# Fitting a nanobody to the helices of a Pseudomonas repeat protein

A helical surface that mixes aromatic rings and leucines with charged side chains poses a chemical problem. A binder has to cover the greasy parts closely, while giving the polar groups beside them either a partner or access to water. The target here, a tetratricopeptide repeat protein from Pseudomonas (possibly a single domain of it), presented such a surface to a nanobody.

Target sequence: MACYPVDADIAAYNDLGFYFAEGGEQHLWAMQIYEKLLDLAPGRIPLQLNVADSLWALGQHDDAKSHYAIYRDAMLTKAPANRIPDRVQLRLK

Starting nanobody: DVQLVESGGGSVQAGGSLRLSCAASGRTSIIDIMAWFRQAPGKEREFVVAILWSSGETSYADSVKGRFTISVDNAKDTVYLQMNSLKPEDTAVYYCAAYLDDRRKGRLSGYWGLGTQVTVSS

Here is the predicted structure of the unmutated complex.
């Protein structure tokens, strides 16, 4: 029987969603994974970036901007602005 | 919630083939995704392949594409990994993983098998 903590389970799902999003054609069902994760753990900062990136790739730029803004604001309270990927500010214009 | 039992590992010469099986039991009706991962000594666990249970859609790691094939026997709740043209760098413990979506409880979870050893000698 395999067993591990709930946080590891959420992280495992997040990594899988990211893998499918990076495969290009799979952004639509990567978003299905991300939507499940947003329902359960909306405060995970890396999730907000992954969601925004996939929405942007799907052409849903206004929705993507909402998630980029959440990511940027959270990162600015935790880290210097130079740790925020350049695409975040560029896409928020 | 589910138990995963891998089998089919073993030793083979480079260029050979092996077929891994992963039998799932328990709450298999809520399986969302099945996957294979592998871990070589001293390395991090790496993704090999995943299959969406409902659609049969698959995604393979580049390092195995064209050599490995995942398939499903829904009646037995079993996934298979056919591994052809094996290379020494494929040597690893192979782990089956199941990702469950319990919509009634709003819970996502993941389960791993204990793994099966694959050794490819030159």
């Amino acid at each position: 029987m395999a067993c591990y903590p709930v946080d590891a389970d959420i992280a495992a799902y997040n990594d899988l969603g990211f893998y499918f999003a990076e495969g290009g054609e799979q952004h639509l069902w990567a978003m299905q994974i991300y939507e499940k994760l947003l329902d359960l753990a909306p405060g995970r900062i890396p999730l907000q970036l992954n969601v925004a990136d996939s929405l942007w790739a799907l052409g849903q730029h206004d929705d993507a901007k909402s998630h980029y803004a959440i990511y940027r604001d959270a990162m600015l309270t935790k880290a210097p602005a130079n740790r925020i990927p350049d695409r975040v500010q560029l896409r928020l214009k | 919630d589910v138990q995963l039992v891998e089998s089919g590992g073993g030793s083979v010469q480079a260029g050979g083939s092996l077929r891994l099986s992963c039998a799932a039991s328990g709450r298999t009706s809520i399986i969302d995704i099945m996957a294979w991962f592998r871990q070589a000594p001293g390395k991090e666990r790496e993704f090999v392949v995943a299959i969406l249970w409902s659609s049969g859609e698959t995604s393979y790691a580049d390092s195995v594409k064209g050599r490995f094939t995942i398939s499903v026997d829904n009646a037995k709740d079993t996934v298979y990994l056919q591994m052809n043209s094996l290379k020494p760098e494929d040597t690893a413990v192979y782990y089956c993983a199941a990702y469950l979506d319990d919509r009634r409880k709003g819970r996502l979870s993941g389960y791993w098998g204990l793994g099966t050893q694959v050794t490819v000698s030159s």

Every structure and outcome below was predicted, and none was measured. Residues are numbered sequentially along each chain, without an antibody numbering scheme. Each mutant was built on, and compared with, the best design up to that point, called the parent sequence.

## 1. I30S and Y99F

With I30S in CDR1 and Y99F in CDR3, computed binding stayed about level. Position 30 made no lasting contact in either form. Phe99, like Tyr99, lay against the target's Ala12, Tyr13 and Leu16. It gained a backbone hydrogen bond to Tyr13 while the binder's Asp32 lost its bond to that residue, perhaps an even trade. Neither mutation was kept.

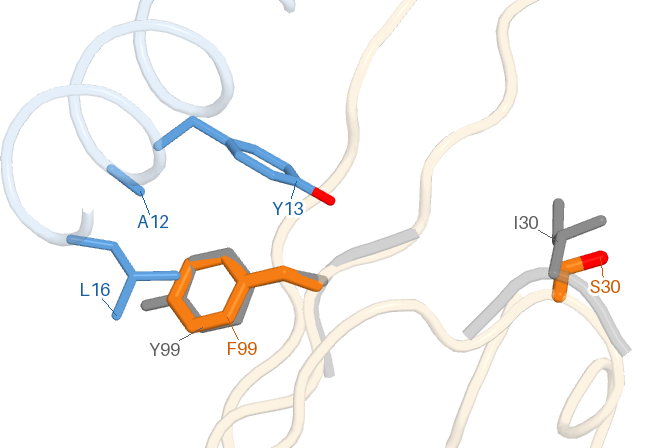
Y99F and I30S with target Ala12, Tyr13 and Leu16, showing old side chains in gray, new ones in orange and target residues in blue. The close-ups each come from a single predicted structure, whose polar contacts are dashed; the text goes by what most predictions agree on, which may be fewer bonds.

## 2. E57S, D101G and R107S

Combining E57S in CDR2 with D101G and R107S in CDR3 lowered computed binding. The binder's Glu57 had rested on target Trp29, Asp101 had formed a salt bridge with target Lys36, and Arg107 had grazed target Val6. The mutant could not be placed reliably, but the shorter side chains plausibly gave up both packing and charge pairing.

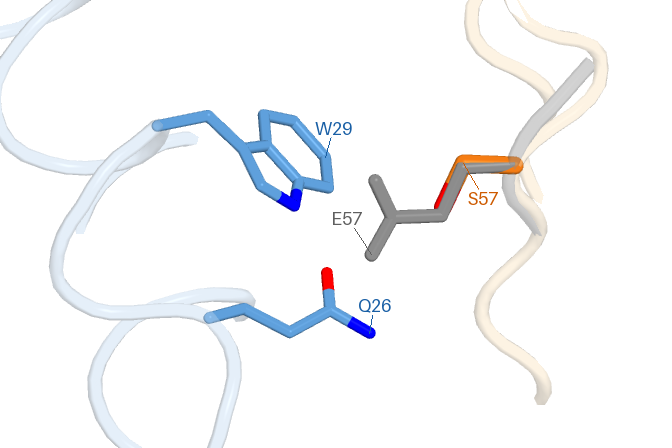
E57S laid onto the parent's pose, with target Gln26 and Trp29.

## 3. E57L, S59G and L108Q

The mutant carrying E57L, S59G and L108Q also went down in computed binding. In the parent sequence, Glu57 and Ser59 touched the target's Trp29 and Phe20, while Leu108 sat among its Tyr13, Leu37 and Leu40. A polar glutamine may suit that greasy patch poorly, though three changes and an uncertain structure left the cause open.

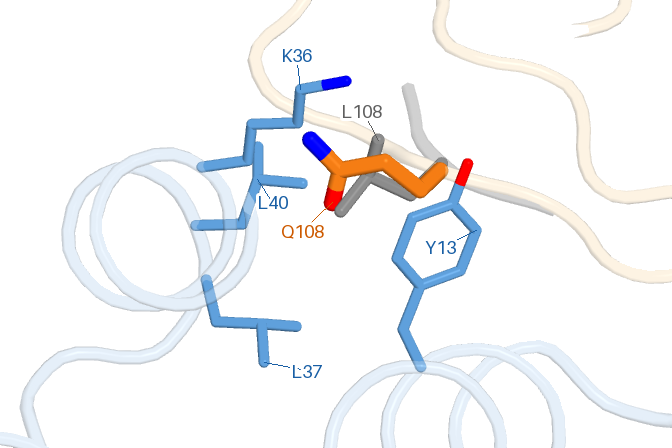
L108Q overlaid on the parent's pose, with target Tyr13, Lys36, Leu37 and Leu40.

## 4. L52F, G106F and L108K

After L52F, G106F and L108K, computed binding fell, and no dependable complex emerged. Phenylalanines added bulk where Leu52 had met target Trp29 and Gly106 had brushed target Leu40. Lys108 would also have brought a positive charge into a nonpolar patch near the target's Lys36, a likely penalty.

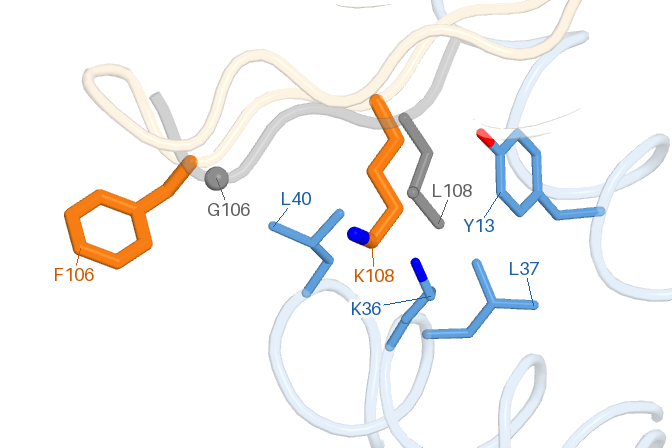
L108K and G106F with target Tyr13, Lys36, Leu37 and Leu40.

## 5. A50F, L100H and G106R

Together, A50F, L100H and G106R reduced computed binding. The small Ala50 of CDR2 had fitted against target Phe20, so a ring there may have been too large. Leu100 had bonded to target Tyr13 through its backbone, which histidine could also do, and Gly106 had made little contact. The mutant's placement was too doubtful to separate these effects.

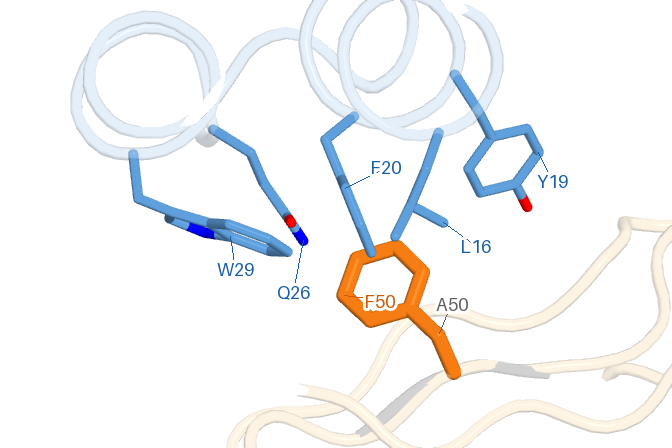
A50F laid onto the parent's pose, among target Leu16, Tyr19, Phe20, Gln26 and Trp29.

## 6. D101S and S109G

Two CDR3 mutations, D101S and S109G, sent computed binding down and left the docking uncertain. Neutral serine could not reproduce Asp101's salt bridge to target Lys36. Ser109 had only skimmed the target's Asp9 and Tyr13, although a glycine there may have loosened the loop.

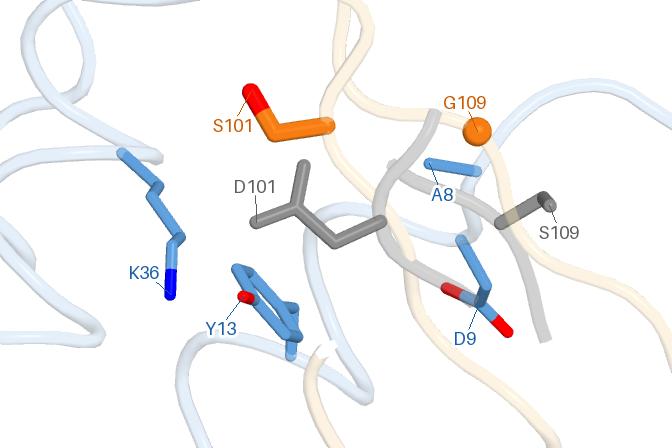
D101S and S109G with target Ala8, Asp9, Tyr13 and Lys36.

## 7. L52R

On its own, L52R lowered computed binding. It replaced a compact CDR2 leucine, which had leaned on target Trp29, with a long, charged side chain. No trustworthy arrangement resulted, so the contacts did not explain why arginine fared poorly in this parent sequence.

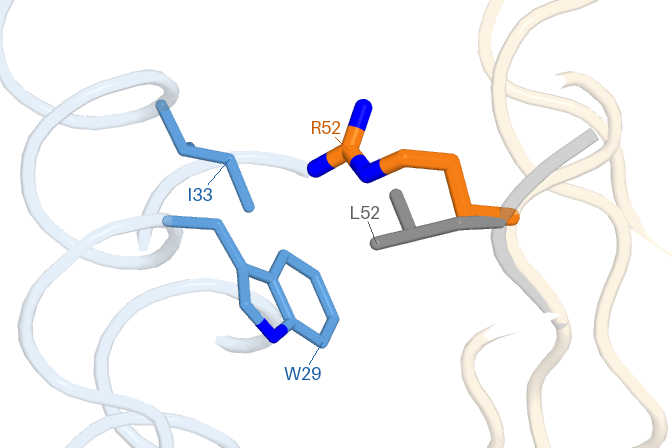
L52R overlaid on the parent's pose, with target Trp29 and Ile33.

## 8. L100P and G106P

With L100P and G106P, computed binding dropped, and the binder found no clear position. Proline restricts the backbone and lacks an amide hydrogen. Two of them may have reshaped CDR3, disturbing the backbone hydrogen bond between Leu100 and target Tyr13.

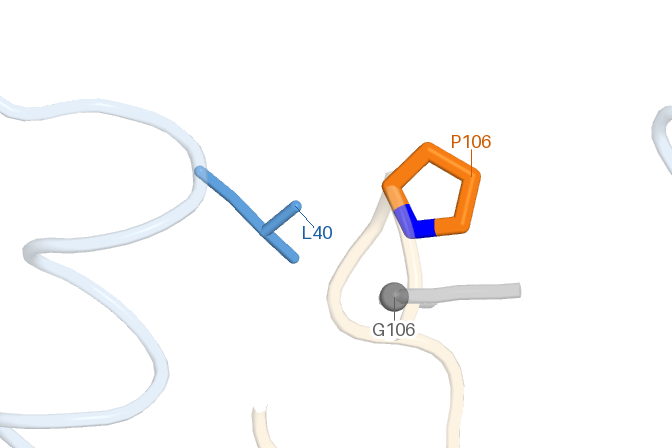
G106P with target Leu40.

## 9. L52Q

The single mutation L52Q raised computed binding sharply. Glutamine kept the contact with target Trp29 and added a hydrogen bond to target Gln32, suggesting that this spot suited a carbon stem with a polar tip. The binder also shifted: its Phe47 reached target Phe20, and its Arg103 settled against target Lys36 and formed a salt bridge with target Asp39. This mutant replaced the starting design as the parent sequence.

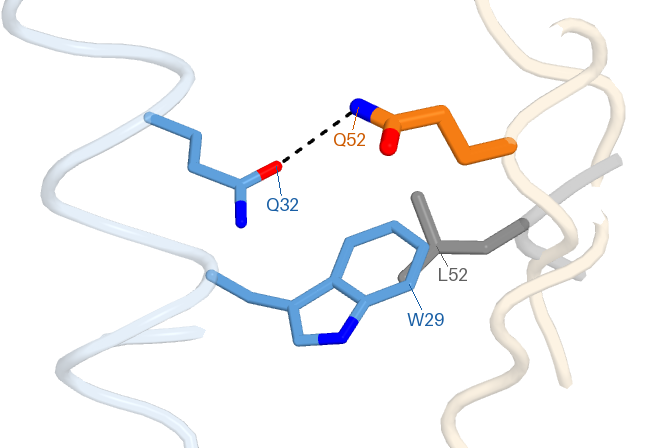
L52Q with target Trp29 and Gln32.

## 10. Y99I, G106M and L108F

Introducing Y99I, G106M and L108F cut computed binding steeply. Tyr99 and Leu108 had both pressed on target Tyr13 and its neighbours, while Gly106 had lightly touched target residues 7 to 9 and Leu40. Extra bulk at 106 and 108, or branching at 99, could have spoiled the fit, but no reliable structure showed which.

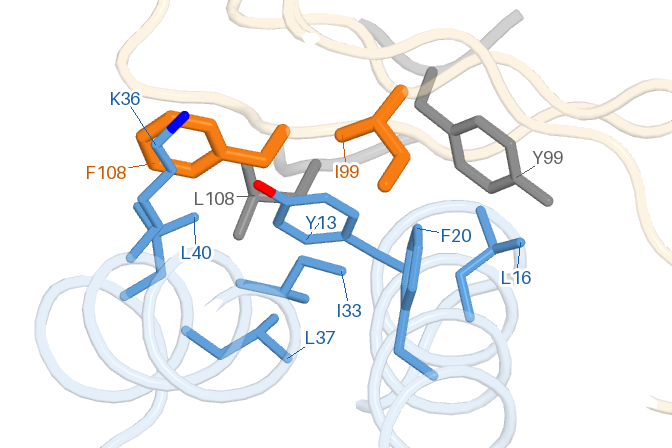
L108F and Y99I with target residues including Tyr13, Leu16, Phe20 and Leu40.

## 11. Q52R and Y99L

When Q52R was paired with Y99L, computed binding went up, and both were carried forward. Arg52 preserved the contacts with target Trp29 and Gln32. Leu99 gave up target Ala12, held Tyr13 and Leu16, and reached the target's Phe20 and Ile33. The binder's Ala35 and Phe37 also met Phe20, and its Arg45 met target Tyr19, although its Asp32 and Ile33 lost contacts with Tyr13 and Leu16, respectively.

The smaller leucine may have let the surfaces close together. Arginine had been unfavorable alongside Tyr99 in mutant 7, so its value apparently depended on context.

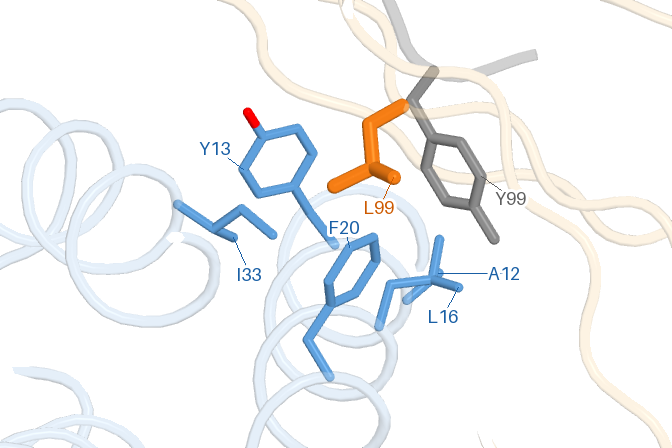
Y99L with target Ala12, Tyr13, Leu16, Phe20 and Ile33.

## 12. L99F

L99F brought computed binding down. The ring took up tyrosine's old contacts with target Ala12, Tyr13 and Leu16, and hydrogen bonds to Tyr13 were gained. However, binder positions 35, 37 and 99 all lost touch with target Phe20. Enclosing that ring seemed to be worth more than the added bonds.

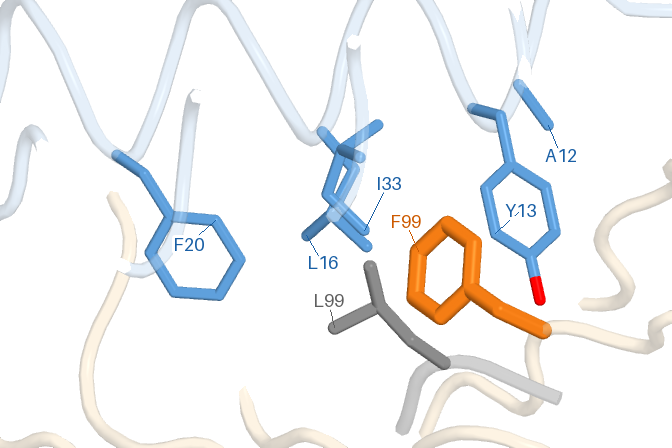
L99F with target Ala12, Tyr13, Leu16, Phe20 and Ile33.

## 13. R52L, R103Q and S109V

R52L, R103Q and S109V produced a large fall in computed binding, with no convincing placement. Leucine could not supply Arg52's hydrogen bond to target Gln32, and valine put a nonpolar group where Ser109 had met target Asp9. Any relief from removing Arg103's positive charge near target Lys36 was evidently outweighed.

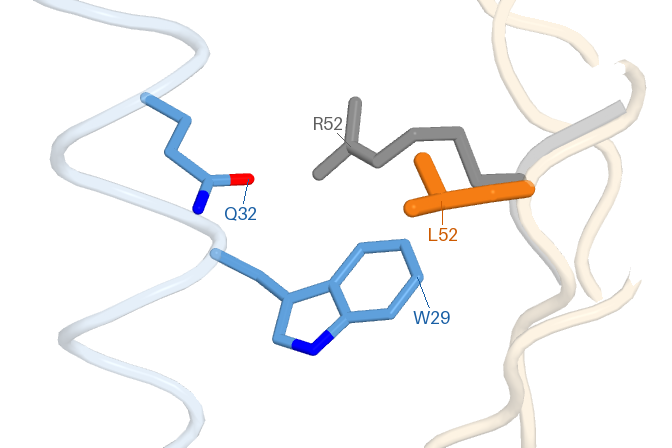
R52L laid onto the parent's pose, with target Trp29 and Gln32.

## 14. R104P, S109T and Y111L

The CDR3 mutations R104P, S109T and Y111L lifted computed binding and entered the parent sequence. Thr109 stayed against target Asp9 and added a hydrogen bond, a natural pairing for a hydroxyl and a carboxylate. Position 104 still made no stable contact, and 111 still only grazed target Leu16. The new bond was the most visible explanation, but proline may also have stiffened the loop, and no mutation was tested alone.

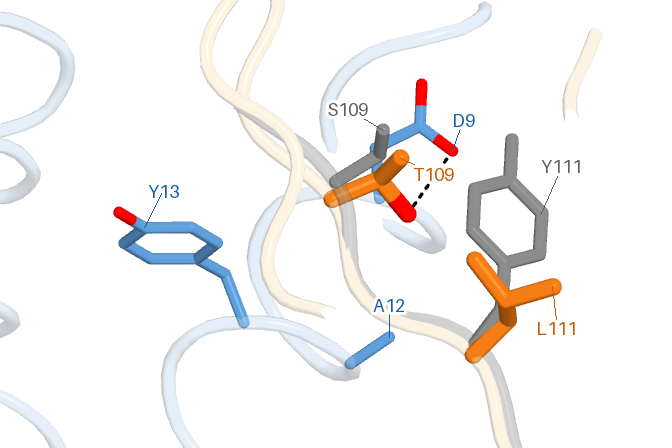
S109T and Y111L with target Asp9, Ala12 and Tyr13.

## 15. A98V

A98V left computed binding essentially unchanged and was not retained. Both side chains at this CDR3 position merely brushed target Leu16, so valine's extra carbons probably had little to cover. The binder's Asp32 regained its hydrogen bond to target Tyr13, without evident benefit.

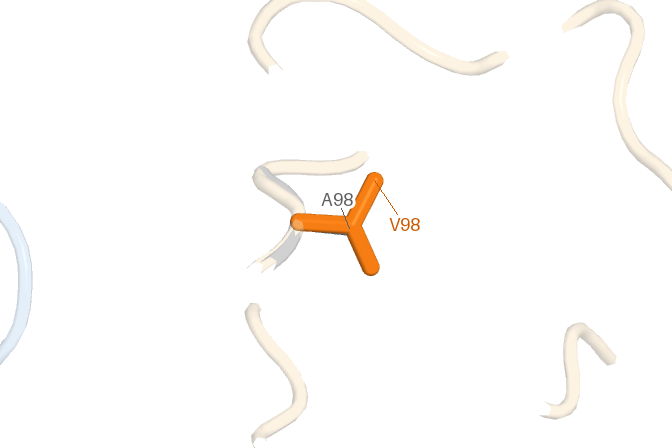
A98V, with no target residue close enough to be drawn.

## 16. R52L, R103G and L111Y

With R52L, R103G and L111Y, computed binding plunged. Arg52's contacts with target Trp29 and Gln32 disappeared, as did Arg103's salt bridge to target Asp39. The binder docked differently, with Leu52 skimming target Leu37 and Ala41 and Tyr111 lying on target Asn14. The two arginines had plausibly helped fix its orientation.

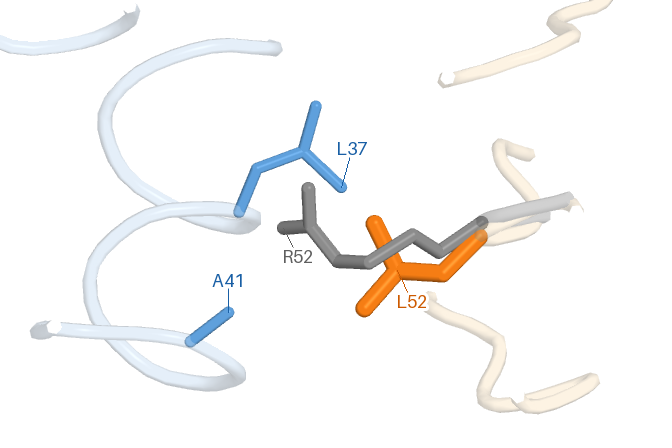
R52L with target Leu37 and Ala41, the old binder laid onto the new pose.

## 17. D101Q

Removing one charge through D101Q decreased computed binding. The salt bridge to target Lys36 became a hydrogen bond, and the binder's Arg103 lost its contacts with target Lys36 and Asp39. Asp101 may have done two jobs, pairing with the lysine and making a nearby arginine tolerable.

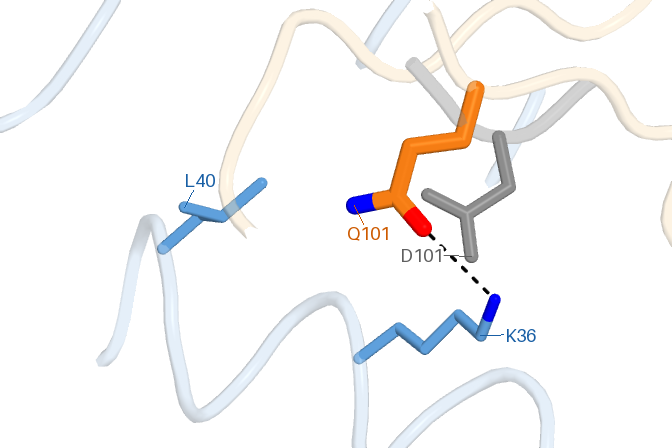
D101Q with target Lys36 and Leu40.

## 18. L99Y

The reversion L99Y drove computed binding far down. Tyrosine regained target Ala12 but let go of the target's Phe20 and Ile33. The binder's Ala35 and Phe37 left Phe20 too, and its Phe47 lost a backbone hydrogen bond with target Gly23. As in mutant 12, a ring at 99 appeared to prop the interface open.

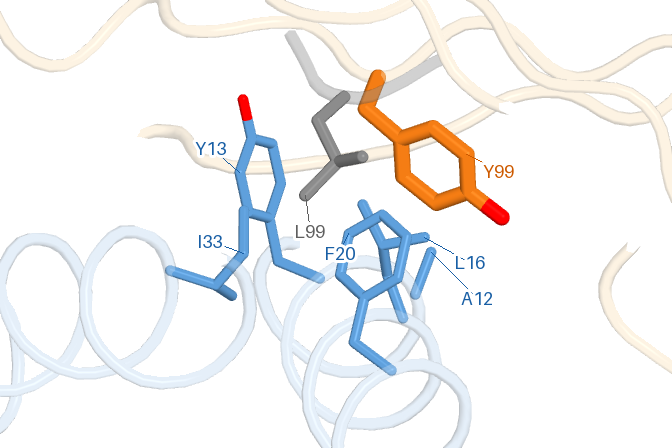
L99Y with target Ala12, Tyr13, Leu16, Phe20 and Ile33.

## 19. A50K

A50K caused a steep drop in computed binding. Lysine still touched target Phe20 and Trp29, and the bond from binder Asp32 to target Tyr13 returned. In the framework, however, Arg45 left target Tyr19, and Phe47 lost its hold on target Gly23 and Gly24. A long, charged side chain probably crowded a space that suited a methyl group.

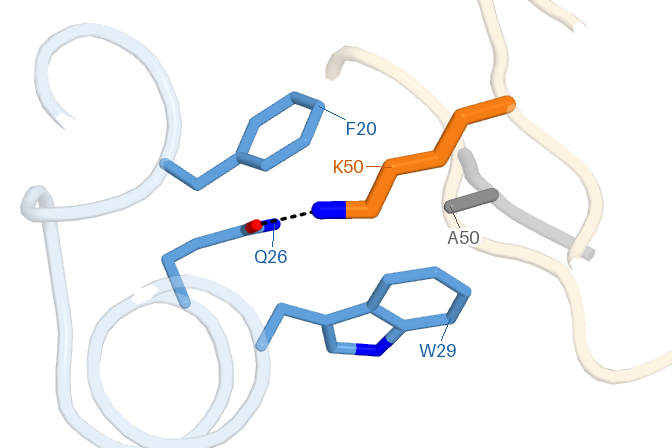
A50K with target Phe20, Gln26 and Trp29.

## What this target wants from a binder

The best design was mutant 14, whose computed binding stood far above that of the start. It had accumulated L52R, Y99L, R104P, S109T and Y111L.

Final sequence: DVQLVESGGGSVQAGGSLRLSCAASGRTSIIDIMAWFRQAPGKEREFVVAIRWSSGETSYADSVKGRFTISVDNAKDTVYLQMNSLKPEDTAVYYCAALLDDRPKGRLTGLWGLGTQVTVSS

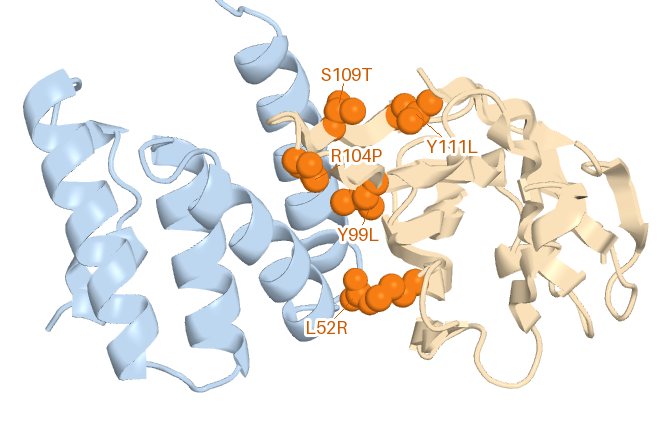
The final complex, with the target pale blue, the binder pale orange and side chains that differ from the start as orange spheres.

The predictions favored a closely fitted nonpolar core. Leucine at binder position 99 reached the target's Tyr13, Leu16, Phe20 and Ile33, while the binder's Ala35, Phe37, Phe47 and small Ala50 gathered around Phe20. Leu108 covered the patch by target Leu37 and Leu40, although its replacements were only tested alongside other mutations.

Around that core, they favored matched polar groups. Position 52 suited a long hydrogen-bond donor that lay on target Trp29 and reached Gln32: glutamine, or arginine when accompanied by Leu99. The binder's Asp101 and Arg103 paired with target Lys36 and Asp39, and its Arg107 and Thr109 engaged target Asp9.

The clearest things to avoid, by these predictions, were an aromatic ring in place of Leu99, lysine at 50, leucine at 52 and loss of the negative charge at 101. With less certainty, the combined mutants also argued against bulk at 50 or 106 and against polar or larger replacements for Leu108.